Mutating a minibinder against a NifB/NifX family protein

The target is a bacterial NifB/NifX family molybdenum-iron cluster-binding protein, or possibly one domain of it.

Target sequence: MTIASTFDKETGDVFQHFGRTETFRIYTVEDGKITDKHDVSAAETGGHAALAPFLKEHGVSALIAGGIGGGARAALSSYGIALYPGVSGNADKAAEALANGTLIYDENATCHHHDGEHSCHHHGEGDGCHHSC

Starting minibinder sequence: SYREYRRRQRRRFLRLFREEAYELLERYRRGEISRRELVEQLMYSFDEWAEVMAVFRLLSPRARRRLRRIVEDVLREA

Predicted starting complex, target first:
């Protein structure tokens, strides 16, 4: 089984904005264990919905993510990619948890934000942070 | 048929976008976001859904107009 995580190269964490993801870490899972990992660049994809077919081309069947928009979610679903959203922290640990069935994730982690907390500022910041993901 | 499948898929994507757009309107009405934030998030969502439909080869001039009409309806109701 092949799983992917959005990946922050600076921290090693799950990257929190799916549409802005430039790097995915790809994991091979065998018998509930990670047996391989490697990074792929998505910087040339244009982002957003184009990331779903990109992941499919890399054989990905499951994705670990932070925030993700409704359109990207629909595209992943249409490619048969299982989504595990609302994940934060170390990506390798999250992938291990998914592989052994213990990952904590938030099925409701979408771009509608009635809980008000997305780690993005609503004021004073330019185009570098989008609340809708 | 494949044409019927595509019509259903296009209709489904438009419905999902409409639901998302009206959820943003509800957040605005509850005071959770400002009108400026509503416009910004609605346009970001519009752009994302247009890209999804293009990837699935479901985006025509007519489909784009239907997406835009949803945006216009939400903003009119705000």
């Amino acid at each position: 089984m092949t799983i992917a995580s959005t990946f922050d190269k600076e921290t090693g964490d799950v990257f929190q904005h799916f549409g802005r993801t430039e790097t995915f870490r790809i994991y091979t899972v065998e018998d509930g264990k990670i047996t391989d990992k490697h990074d792929v660049s998505a910087a040339e994809t244009g982002g957003h919905a184009a990331l779903a077919p990109f992941l499919k081309e890399h054989g990905v069947s499951a994705l670990i993510a932070g925030g993700i928009g409704g359109g990207a979610r629909a595209a992943l679903s249409s490619y048969g990619i299982a989504l595990y959203p609302g994940v934060s922290g170390n990506a390798d640990k999250a992938a291990e948890a998914l592989a052994n069935g213990t990952l904590i994730y938030d099925e409701n982690a979408t771009c509608h934000h009635h809980d008000g907390e997305h780690s993005c500022h609503h004021h004073g910041e330019g185009d570098g942070c989008h609340h809708s993901c | 048929s494949y044409r019927e499948y595509r019509r259903r898929q296009r209709r489904r994507f438009l419905r999902l976008f409409r639901e998302e757009a009206y959820e943003l309107l509800e957040r605005y009405r509850r005071g959770e976001i400002s009108r400026r934030e509503l416009v910004e998030q609605l346009m970001y969502s519009f752009d994302e859904w247009a890209e999804v439909m293009a990837v699935f080869r479901l985006l025509s001039p007519r489909a784009r107009r239907r997406l835009r009409r949803i945006v216009e309806d939400v903003l009119r109701e705000a």

All structures and binding effects described here are computed, not measured.

Trial 1 makes the binder mutations Gln9→Met and Phe13→Thr, and predicted binding is much weaker. In the starting design, Gln9 grazes the target's Ser78 and Phe13 rests on its Ala74. The variant has no reliable pose. Small, polar threonine may cover that alanine poorly, though the two mutations cannot be judged separately. The starting design remains the running best.

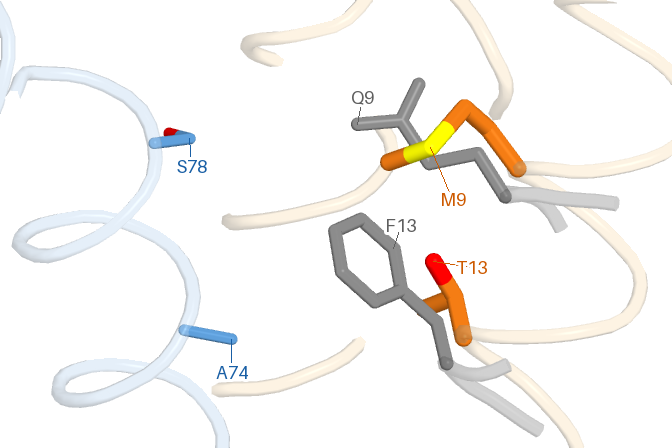
Phe13→Thr and Gln9→Met near the target's Ala74 and Ser78, with old side chains in gray, new ones in orange and target residues in blue. Only one of the repeated predictions is pictured each time, with dashes for its possible hydrogen bonds; the text goes by what most predictions agree on, which may be fewer bonds.

Trial 2 pairs Arg27→Trp with Glu51→His. The modelled interface deteriorates sharply, leaving the binder's placement uncertain. Arg27 has no lasting contact with the target, whereas Glu51 lies against the target's His48. Losing an acidic partner for that histidine is a plausible cause, but the bulky tryptophan could also contribute.

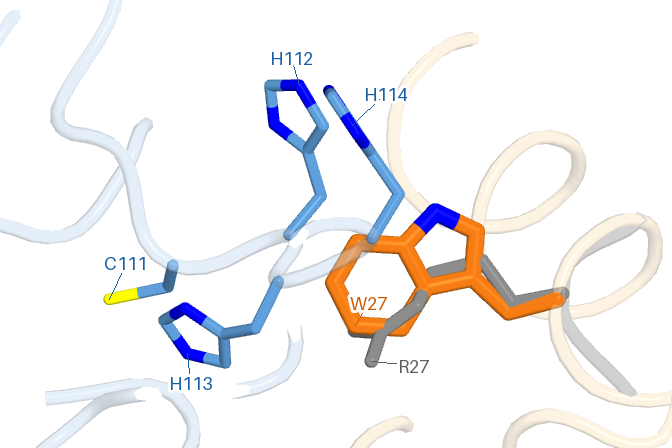
Arg27→Trp, laid onto the earlier pose, near the target's Cys111, His112, His113 and His114.

With Arg30→Gln and Phe56→Leu in trial 3, predicted binding is about the same. Neither side chain at position 30 engages the target. Phe56 covers the target's Ala75, Ser78 and Tyr79, and leucine keeps the latter two. The pose shifts, and the binder's Glu51 gains a hydrogen bond to the target's His48. An aromatic ring seems dispensable at position 56, but neither mutation is kept.

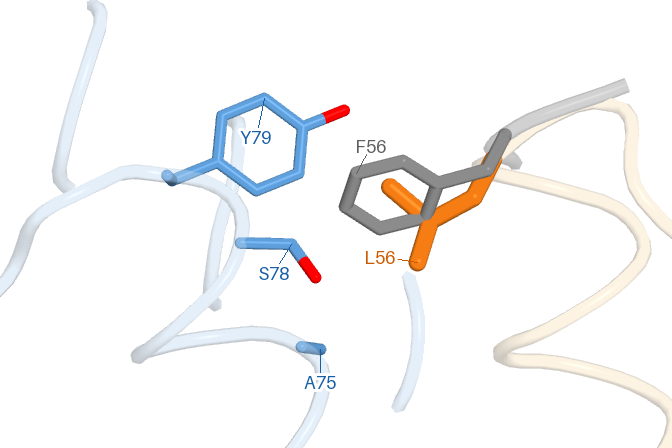
Phe56→Leu beside the target's Ala75, Ser78 and Tyr79.

Trial 4 introduces Glu20→Arg and Trp49→His, and the modelled interaction gets far weaker, with no dependable pose. Glu20 only brushes the target's Gly70 and Gly71, while Trp49 lies across both and reaches Ala74. Glycines leave the backbone exposed, which suits a broad, flat ring. Histidine may be too small and polar to substitute, although the charge reversal at position 20 could matter too.

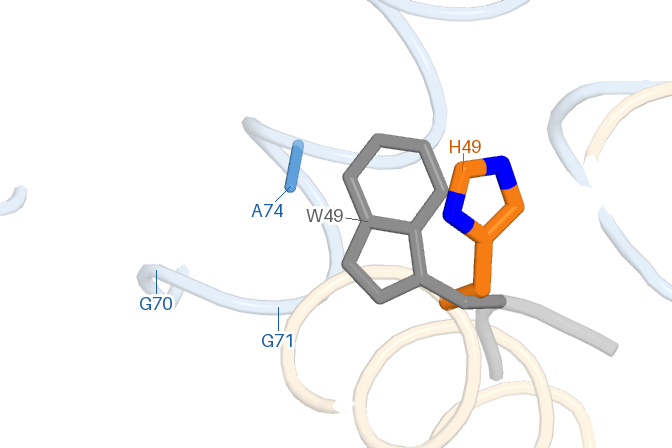
Trp49→His beside the target's Gly70, Gly71 and Ala74.

In trial 5, Arg27→Val and Glu51→Phe make predicted binding much weaker. No convincing pose emerges to show what phenylalanine does in place of the glutamate against the target's His48. Since Arg27 makes no stable contact, suspicion falls on the loss of Glu51, but as in trial 2 both positions change together.

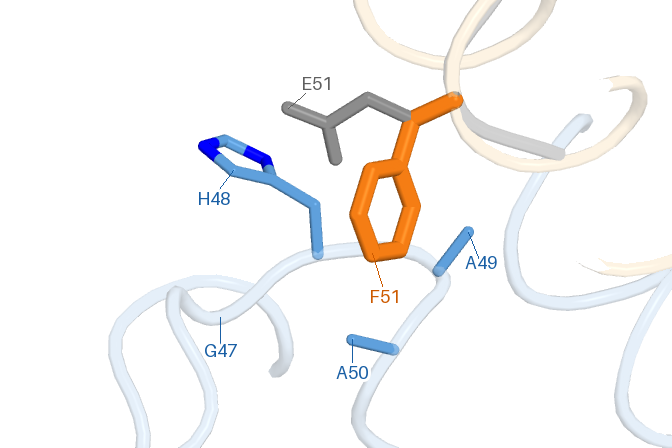
Glu51→Phe, laid onto the earlier pose, near the target's Gly47, His48, Ala49 and Ala50.

Trial 6 combines Trp49→Ser and Val52→Ala. The modelled interface deteriorates greatly, and the binder finds no clear position. In the running best, Trp49 covers the target's Gly70, Gly71 and Ala74, and Val52 sits against its Ala49 and Gly71. Such small target residues can do little to fill a gap, so shrinking both binder side chains probably removes essential packing.

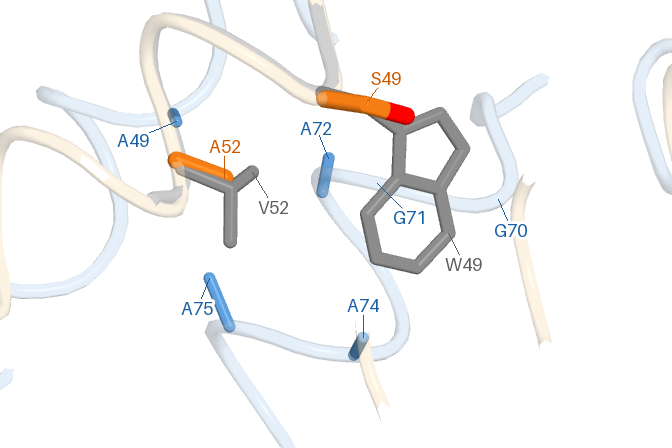
Val52→Ala and Trp49→Ser, laid onto the earlier pose, with the target's Ala49, Gly70, Gly71, Ala72, Ala74 and Ala75.

For Glu20→Thr with Trp49→Glu in trial 7, predicted binding is far weaker, and the pose is again unresolved. Glutamate would put a charge where tryptophan covers the target's uncharged Gly70, Gly71 and Ala74. The loss of Glu20's light contact with the glycines is a confounder, but tryptophan's removal is the common thread with trials 4 and 6.

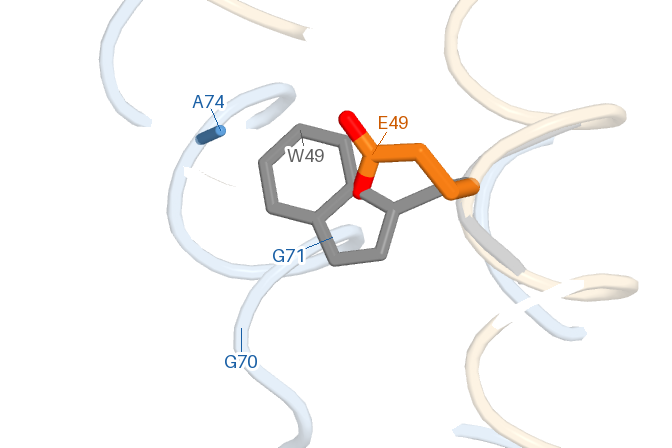
Trp49→Glu, laid onto the earlier pose, beside the target's Gly70, Gly71 and Ala74.

Trial 8 brings in Arg12→Glu and Phe56→Met, and the modelled interaction gets much stronger. Arg12 skims the target's Ser78, while Glu12 makes no regular contact. Met56 keeps phenylalanine's packing on the target's Ala75 and Tyr79 but leaves Ser78. As the pose shifts, the binder's Phe13 gains contact with Ala75, Gln41 meets His130, and Glu51 forms a hydrogen bond to His48.

Flexible methionine may let the helices settle better, or Glu12 may ease repulsion within the binder's arginine-rich first helix. The Glu51 bond is unlikely to be the whole explanation, since it also appears in trial 3. Both mutations are carried forward in the new running best.

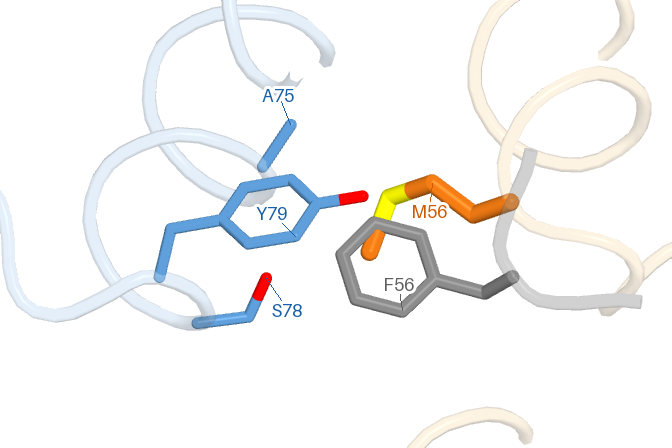
Phe56→Met beside the target's Ala75, Ser78 and Tyr79.

Trial 9 tests Glu20→Pro and Glu48→Leu. Predicted binding is much weaker than for the running best, and no trustworthy pose remains. Glu48 lies against the target's Gly69 and Gly71 and hydrogen-bonds to the backbone of Gly71 and Ala72, which leucine's side chain cannot do. Glu20 hardly reaches the target's Gly70, but proline there could also distort the binder's first helix.

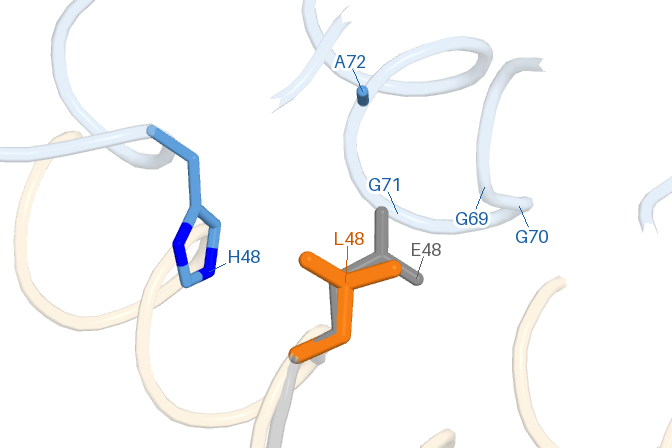
Glu48→Leu, laid onto the earlier pose, with the target's His48, Gly69, Gly70, Gly71 and Ala72.

Tyr5→Ala and Gln41→Glu, in trial 10, leave the modelled interaction essentially unchanged. Alanine gives up tyrosine's faint contact with the target's Ser78. In a shifted pose, position 41 moves from the target's His130 to His113, packing against it and hydrogen-bonding to its backbone. This looks like an even exchange, and the running best stands.

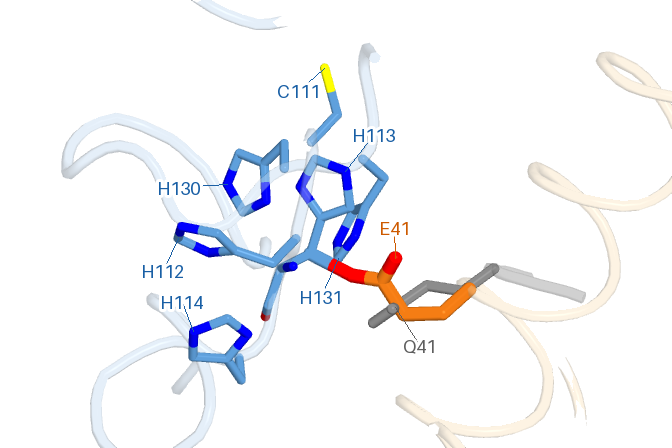
Gln41→Glu with the target's Cys111, His112, His113, His114, His130 and His131.

Trial 11 tries Gln41→Glu alongside Ser45→Ala, and predicted binding holds roughly level. The pose shifts and position 41 again trades the target's His130 for His113, this time without the hydrogen bond. Neither serine nor alanine at position 45 maintains a contact. The target's histidine-rich tail seems to offer interchangeable partners, and neither mutation is adopted.

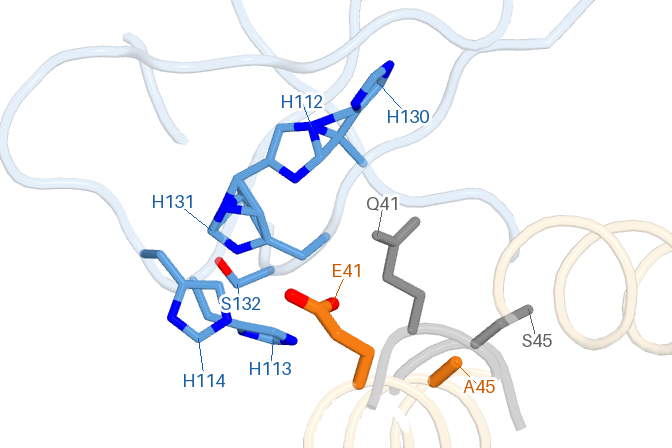
Gln41→Glu and Ser45→Ala with the target's His112, His113, His114, His130, His131 and Ser132.

In trial 12 the mutations are Phe13→Leu and Tyr44→Phe, and the modelled interface deteriorates severely. In the running best, Phe13 spans the target's Ala74, Ala75 and Ser78, while Tyr44 rests on its Cys133 and hydrogen-bonds to that residue's backbone. The variant cannot be placed reliably. Either the missing ring at position 13 or the missing hydroxyl at 44 could be responsible, though trial 1 also points toward Phe13.

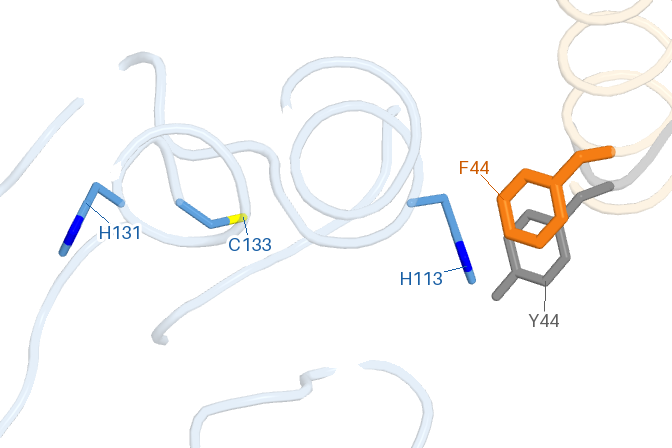
Tyr44→Phe near the target's His113, His131 and Cys133.

Trial 13 joins Glu40→Asn to Glu48→Leu. The modelled interaction gets far weaker, with no settled pose. Glu40 only grazes the target's Cys129, whereas Glu48 bonds to the backbone of its Gly71 and Ala72. This repeats the outcome of trial 9 without a proline, strengthening the inference that those backbone hydrogen bonds anchor the binder.

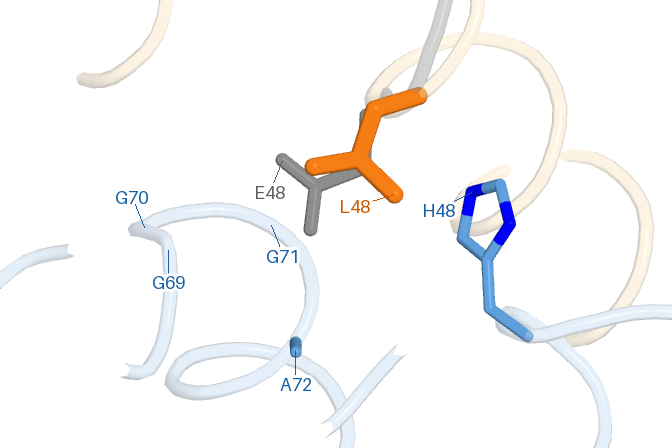
Glu48→Leu beside the target's His48, Gly69, Gly70, Gly71 and Ala72.

With Gln9→Leu and Arg57→Gly in trial 14, predicted binding is stronger. Leu9 replaces glutamine's hydrogen bond to the target's Ser78 with packing on the same residue, and the binder's Gln41 loses its contact with His130. Position 57, in a binder loop, stays clear of the target before and after. Leucine may extend the nonpolar contact near Phe13, or glycine may relax the loop, and the contacts do not settle which. Both mutations join the running best.

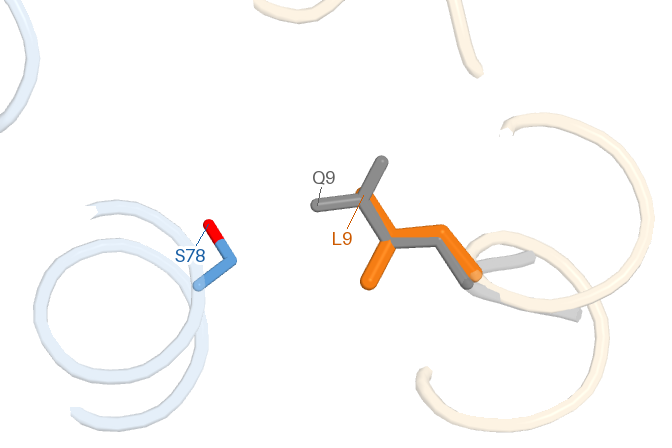
Gln9→Leu beside the target's Ser78.

Trial 15 makes Glu37→Asp and Glu40→Lys, with little change in predicted binding. Glu37 has no consistent target contact, but in the shifted pose Asp37 comes close to the target's like-charged Glu117. Position 40 swaps a glancing contact with the target's His122 for one with His114. Tolerance of a charge reversal suggests that this edge contributes little, and the running best is retained.

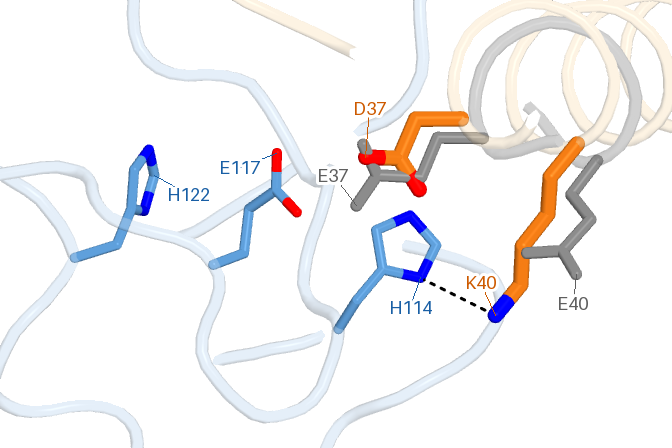
Glu37→Asp and Glu40→Lys with the target's His114, Glu117 and His122.

Trial 16 pairs Glu40→Asp with Glu48→Lys, and predicted binding is much weaker, with no credible pose. In the running best, Glu48 hydrogen-bonds to the backbone of the target's Gly70, Gly71 and Ala72. Backbone NH groups at the start of a helix suit a carboxylate, and positively charged lysine cannot accept their hydrogen bonds. Because Glu40 scarcely meets the target's His122 and tolerates lysine in trial 15, position 48 is the likelier cause.

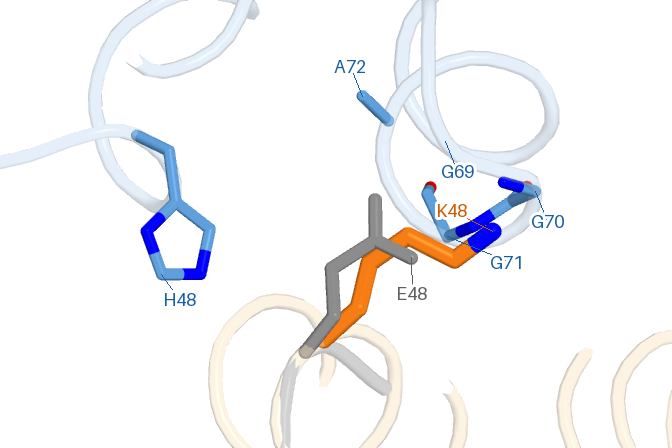
Glu48→Lys, laid onto the earlier pose, with the target's His48, Gly69, Gly70, Gly71 and Ala72.

The overall best is the design from trial 14, carrying Gln9→Leu, Arg12→Glu, Phe56→Met and Arg57→Gly. Its interface is modelled with confidence, and its predicted binding is much stronger than that of the starting design.

Final sequence: SYREYRRRLRREFLRLFREEAYELLERYRRGEISRRELVEQLMYSFDEWAEVMAVMGLLSPRARRRLRRIVEDVLREA

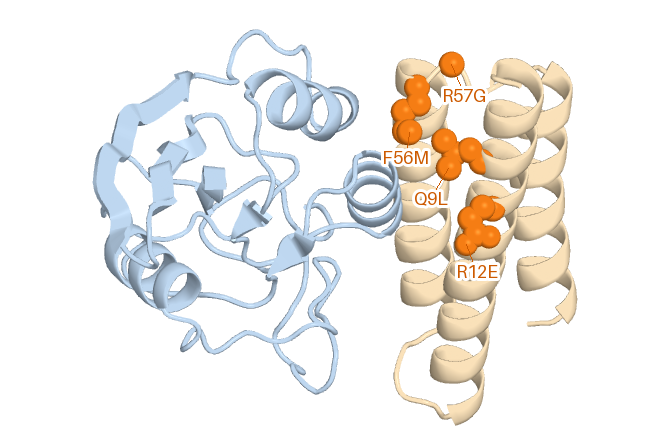
The final complex, with the target in pale blue, the binder in pale orange and side chains that differ from the start as orange spheres.

Against this target, the predictions favor a binder that grips the stretch from Gly69 to Tyr79, though paired mutations make each position's role an inference. At the binder's position 48, they favor glutamate bonding to the backbone of Gly70, Gly71 and Ala72. Broad aromatic side chains suit the small residues there, with Trp49 over the target's Gly70, Gly71 and Ala74, and Phe13 over Ala74 and Ala75.

Around this core, the favored design places nonpolar side chains: Val52 on the target's Ala49 and Gly71, Val55 on Ala49, Met56 on Ala75 and Tyr79, and Leu9 on Ser78. The binder's Glu51 supplies an acidic partner for the target's His48, and Tyr44, now against the target's Ser132, is prudent to keep.

The predictions argue against leucine or lysine at position 48, smaller side chains at 13 and 49, shrinking 49 and 52 together, and replacing Glu51 with a ring. Rearranging contacts with the target's histidine-rich tail through positions 37, 40 and 41 brings no clear predicted gain.